User: The target is a HicB-like antitoxin domain protein from an unclassified Marinobacter: MIYAVYIFLGNETTAYGAEIPDIPGCFAASDEWDDLPAHMLDAFRLSMEGTAEEPPAPSTISSLEARYDFQGGIWMLFNTESGELRQPTSDH
The starting minibinder is: SLSEKEVLEALLEVAEELVEAGLDAEEVFEAVLAYAEENGFEESYYEIPLKALQSVVRTSGGSRASASHLETFLDFMKRKVERLQ

This is the structural model for those sequences.
Amino acid sequence: MIYAVYIFLGNETTAYGAEIPDIPGCFAASDEWDDLPAHMLDAFRLSMEGTAEEPPAPSTISSLEARYDFQGGIWMLFNTESGELRQPTSDH
Amino acid sequence: SLSEKEVLEALLEVAEELVEAGLDAEEVFEAVLAYAEENGFEESYYEIPLKALQSVVRTSGGSRASASHLETFLDFMKRKVERLQ
């Protein structure tokens, strides 16, 4: 499944922070950008522990943007099967 | 009867003090949960934020930069709480 991910870029003392809004409590942090996908995959798998059912249906970034307009982070797409992050294809 | 915002602000204050005291993510998680239970805070207000903190504990507890990850989580949560009514 491919989920929208809000990535908090931080500032002076930055680790990257990432949350999957469609999966409540699914949060990961990483000091290195290159490690963030693996940490997100771990956080996703931990969120699914103890659940018997399918993961929630993904929402579009446009439907989620209002919840996160206060933080100045970026949106990406996370593939929970491959563990890959990619930029969304939409430019508006 | 505190609001969701007031509950989360209280828990953030506890978490921030413990981070400043040098506690690791697991110690902070356990102390924040105990504080919430001891004060009878409404569980539906803090259960999702605590699940996110638990994710930090489990992904950081293996060794690496857990203090940096914990501070990133707390800053993220502080921004979310500021938006609550």
Where do they meet?

Advisor: Binder helix 3 lies along target P24, G25 and F27, reaching L46 and E49 on a target helix. Binder helix 4 covers target strand residues including F8, E19, F27 and A29, plus the loops around A15, D31 and F70. All structures and binding effects here are computed, not measured.

User: What does the binder swap V56F do in round one?

Advisor: Predicted affinity falls sharply. V56, in helix 3, rests against target F27, whereas phenylalanine yields no reliable bound structure. The ring may be too bulky.

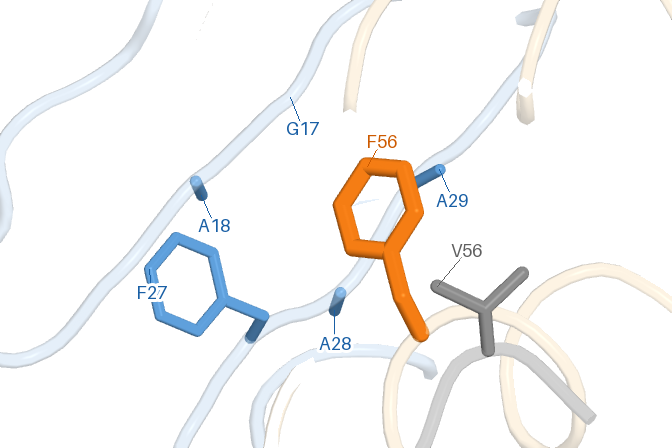
V56F near target F27, A28 and A29, with the old side chain gray, the new one orange and target residues blue. Throughout, dashed lines are the polar contacts of just the one model drawn; the discussion ignores those that don't recur across predictions.

User: And A52V, a turn earlier?

Advisor: It is predicted to be harmful. Alanine sits against target G25. Valine also reaches target F27, but binder F73 loses that ring and binder K80 loses its salt bridge to target E19. Extra bulk may shift the helices.

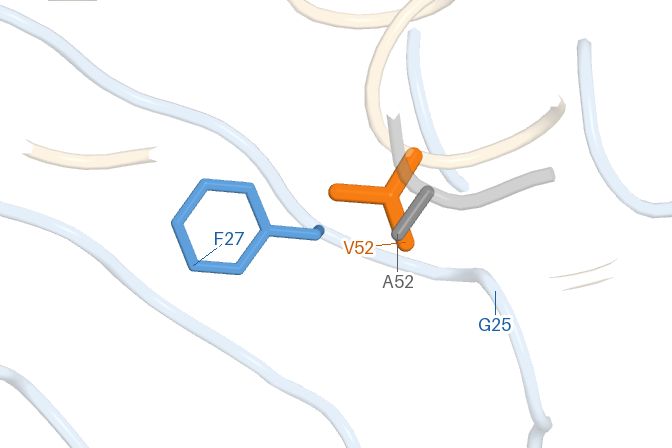
A52V beside target G25 and F27.

User: What about I48V?

Advisor: Predicted affinity holds steady. Both residues touch target P24 from helix 3, so isoleucine's extra carbon seems dispensable.

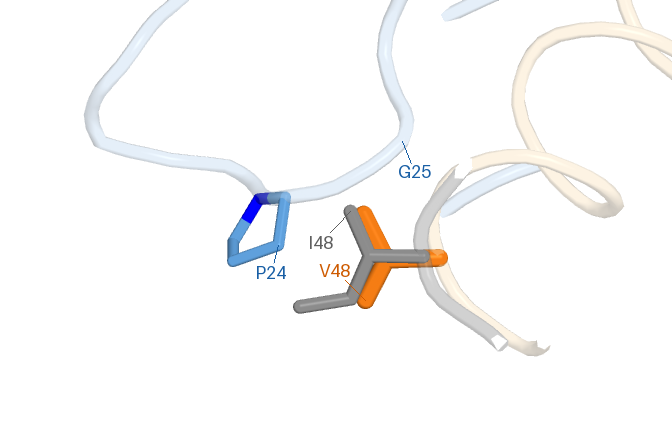
I48V with target P24 and G25.

User: How does K51Q fare?

Advisor: The swap is predicted to be harmless. Lysine, in helix 3, leans on target G25, while glutamine only grazes P24 and G25. The charge appears unnecessary.

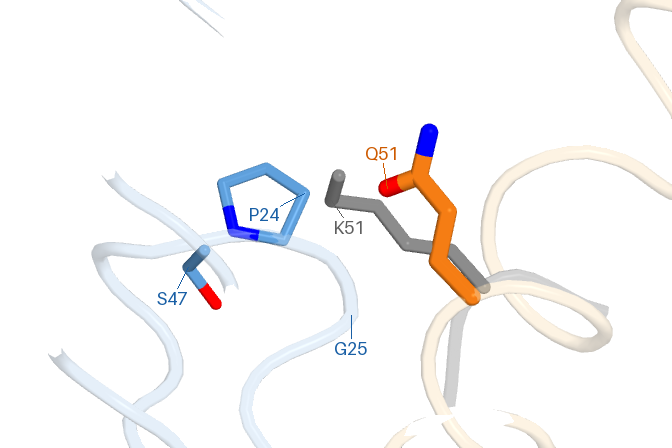
K51Q near target P24, G25 and S47.

User: And K51Y?

Advisor: Predicted affinity falls. Tyrosine gives up the target G25 contact without finding a lasting replacement, and binder R83 leaves target F70. A rigid ring may fit less readily than a flexible chain.

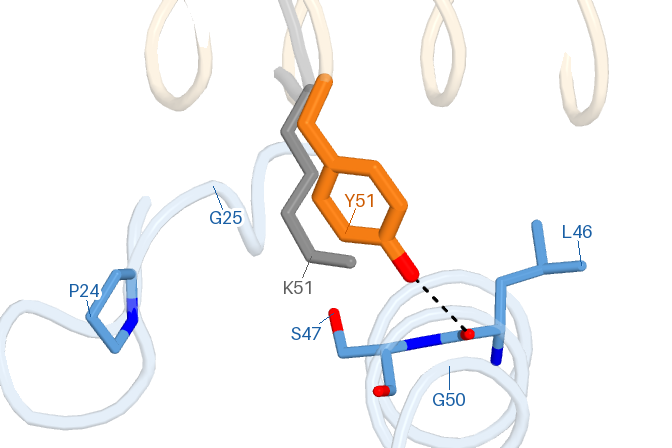
K51Y among target P24, G25, L46 and S47.

User: What happens with A52R?

Advisor: It is predicted to be very harmful. Alanine nestles against target G25, but with arginine no dependable complex emerges. Together with valine, this suggests there is little room.

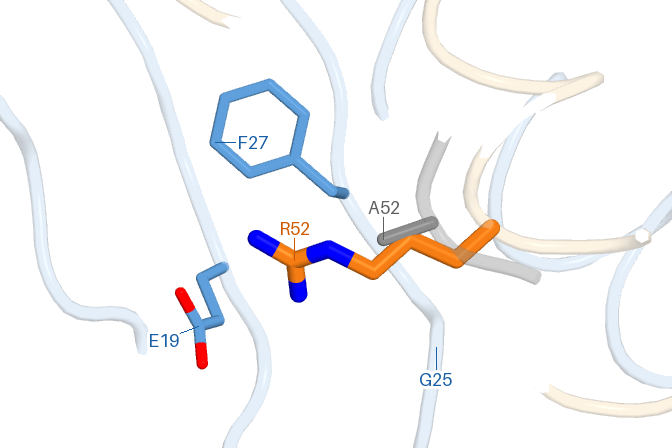
A52R near target E19, G25 and F27.

User: What does K51L do?

Advisor: Predicted affinity drops steeply, with no trustworthy binding arrangement. Position 51 may prefer a flexible, polar chain like lysine or glutamine, though lysine's contact with target G25 doesn't explain so large an effect.

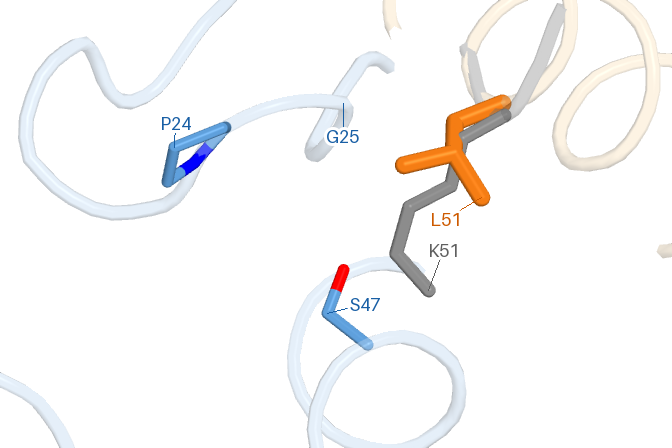
K51L laid onto the earlier design's pose, near target P24, G25 and S47.

User: What about A65S, in a binder loop?

Advisor: Predicted affinity rises. Alanine only brushes target D31, while serine hydrogen-bonds to it, plausibly because a hydroxyl suits the carboxylate. Contacts shift elsewhere too: binder K51 gains target L46 and binder A52 gains target F27, while binder F76 loses target F8. The design with A65S becomes the current lead.

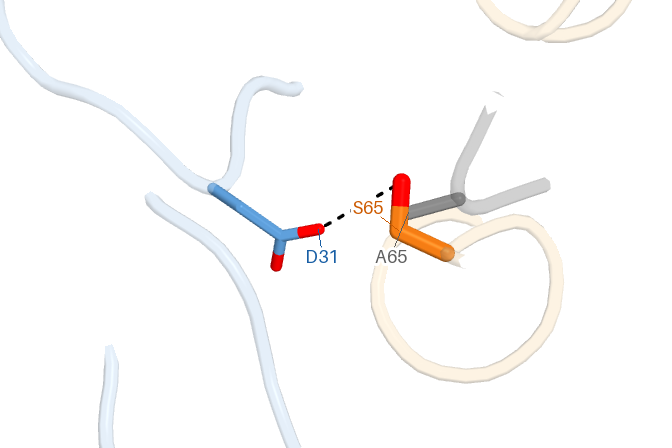
A65S beside target D31.

User: How does E71A do on that lead?

Advisor: Predicted affinity is essentially unchanged. Glutamate and alanine both just skim target T13 and T14 from helix 4, so the acid seems to contribute little.

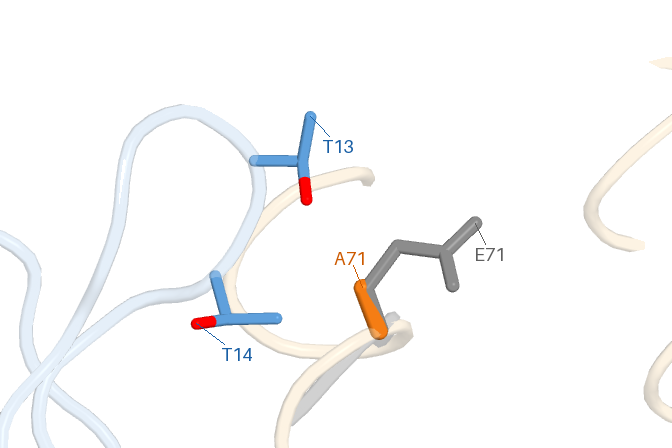
E71A near target T13 and T14.

User: And E71R?

Advisor: Reversing the charge is predicted to be harmless. Arginine makes fuller contact with target T13, and binder F76 gains target Y6 and F70, but binder K51, A52 and S68 lose contacts. These changes may cancel out.

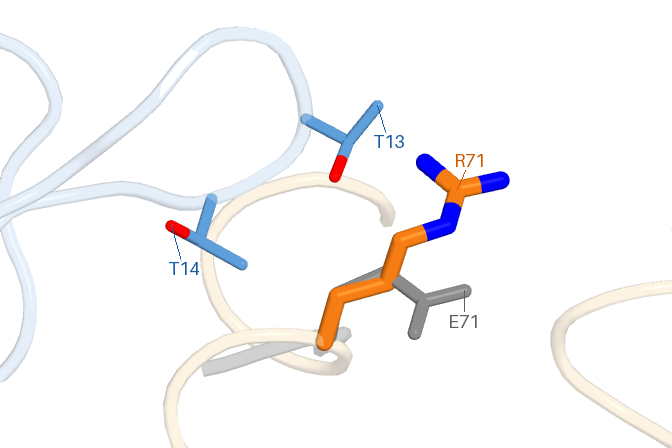
E71R alongside target T13 and T14.

User: What comes of F76A?

Advisor: Predicted affinity stays about level. Phenylalanine, in helix 4, lies against target E19 and F27, while alanine touches F8 and F27. New contacts, such as binder T59 with target A43, may offset the missing ring. The lead keeps F76.

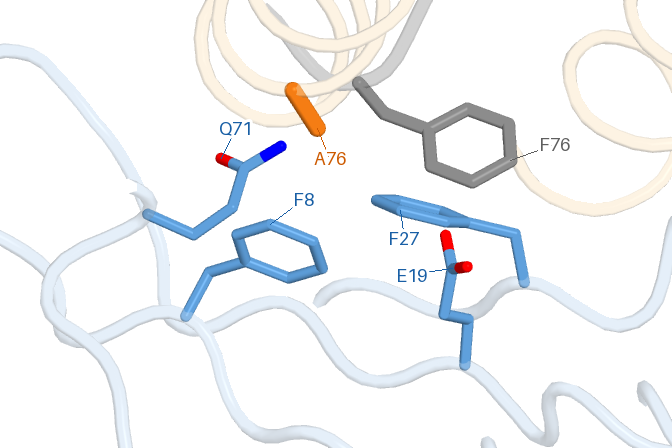
F76A among target F8, E19, F27 and Q71.

User: What about S68M?

Advisor: This swap is predicted to be harmful. Serine, in helix 4, touches target T14, hydrogen-bonds to D31 and pairs backbone to backbone with A15. Methionine contacts target T13 and T14 but makes neither bond. Binder H69 picks up a bond to target D31, apparently without making up the loss.

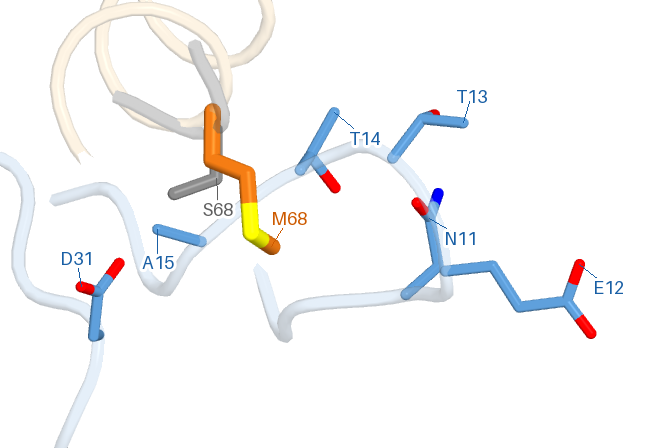
S68M near target T13, T14, A15 and D31.

User: And S55P?

Advisor: Predicted affinity plunges, and no convincing complex forms. Serine hydrogen-bonds to the backbone of target F27. Proline has no hydroxyl and may also distort helix 3, so either could be responsible.

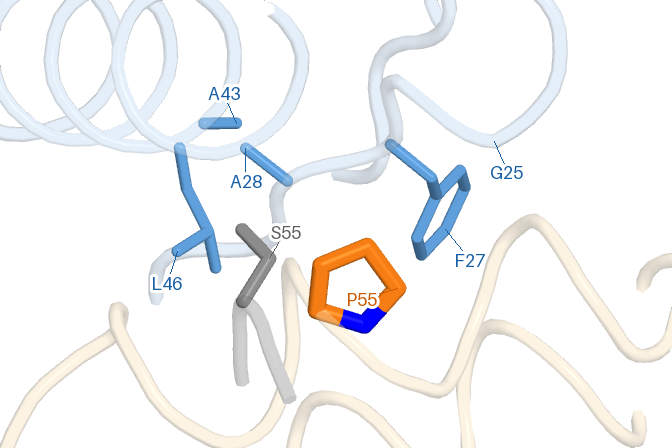
S55P near target G25, F27, A28 and L46.

User: How does F76Y fare?

Advisor: It is predicted to be helpful. Tyrosine lies against target E19 and F27 just as phenylalanine does, so the contacts don't explain the gain. Its hydroxyl might suit the polar surroundings of E19, though no new hydrogen bond appears. The current lead now carries A65S and F76Y.

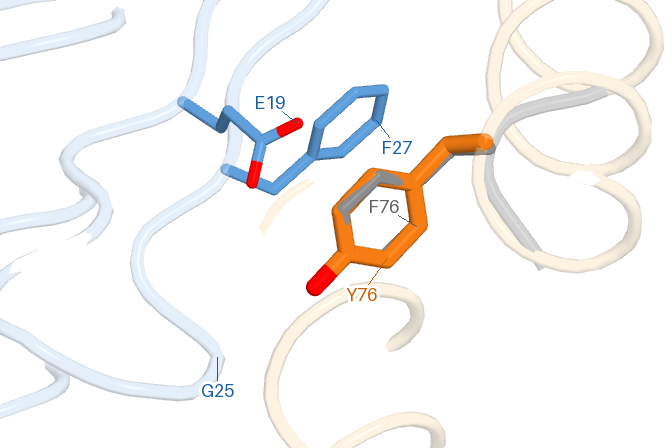
F76Y beside target E19, G25 and F27.

User: What does Y76E do to it?

Advisor: Predicted affinity falls a long way. Glutamate touches target F8 in place of E19 and F27, and binder R58 and T59 lose target D42. Since alanine is tolerated here, repulsion from target E19 is a likelier cause than loss of the ring alone.

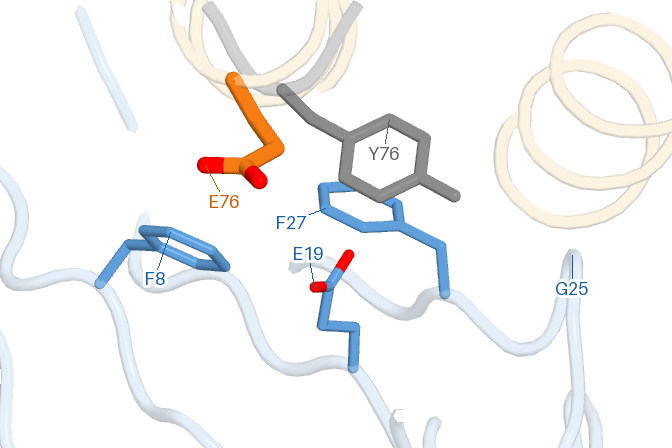
Y76E among target F8, E19, G25 and F27.

User: What about I48D?

Advisor: The predicted effect is neutral. Aspartate still touches target P24, and the salt bridge to target E19 passes from binder K80 to R83. Position 48 evidently need not be hydrophobic.

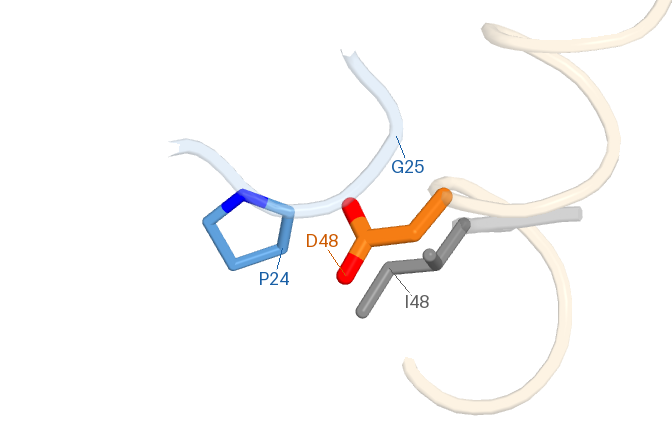
I48D next to target P24 and G25.

User: And binder F29Y, in helix 2?

Advisor: It is predicted to be harmless. Neither ring makes lasting contact with the target, which fits the lack of effect, although binder A52 slips off target G25.

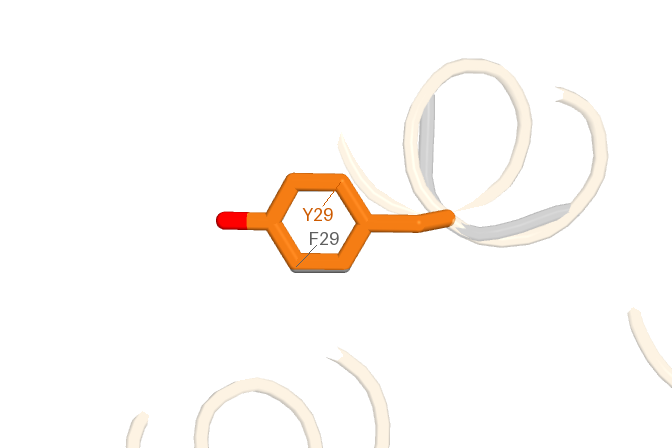
F29Y, with no target residue close enough to draw.

User: What happens with V56K?

Advisor: Predicted affinity falls drastically. Valine sits against target F27, but lysine, like phenylalanine, gives no credible bound structure. The spot probably needs something compact and nonpolar.

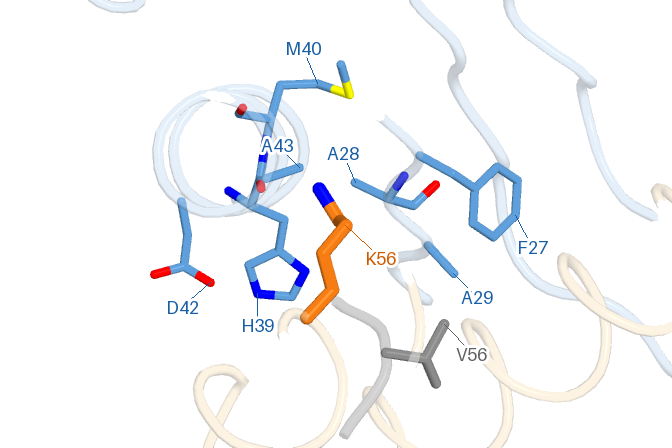
V56K laid onto the earlier design's pose, near target F27, A29, H39 and A43.

User: Which design comes out best overall?

Advisor: The one carrying A65S and F76Y, which has a confidently modelled interface and far higher predicted affinity than the start: SLSEKEVLEALLEVAEELVEAGLDAEEVFEAVLAYAEENGFEESYYEIPLKALQSVVRTSGGSRSSASHLETFLDYMKRKVERLQ

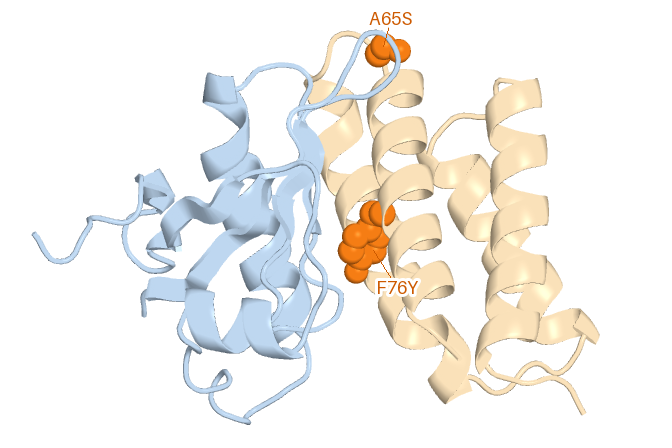
The whole final complex, with the target pale blue, the binder pale orange and side chains that differ from the start as orange spheres.

User: So what does this target want from a binder?

Advisor: The predictions favor a close fit around target G25 and F27, with binder alanine at 52, serine at 55 for the backbone hydrogen bond, and valine at 56. Tyrosine does best of the residues tried at binder 76, against target E19 and F27. Near target D31, they favor small hydroxyl side chains at binder 65 and 68, although the S65 bond is not among the final model's contacts.

Binder F73 also covers target F27, R58 forms salt bridges with target D42 and E49, and K80 forms one with target E19, but no swap tests these positions. Binder 48 and 71 accept varied side chains, and 51 appears to prefer a flexible, polar one.

The predictions argue against larger residues at binder 52 or 56, leucine or tyrosine at 51, proline at 55, methionine at 68, and an acid at 76 beside target E19.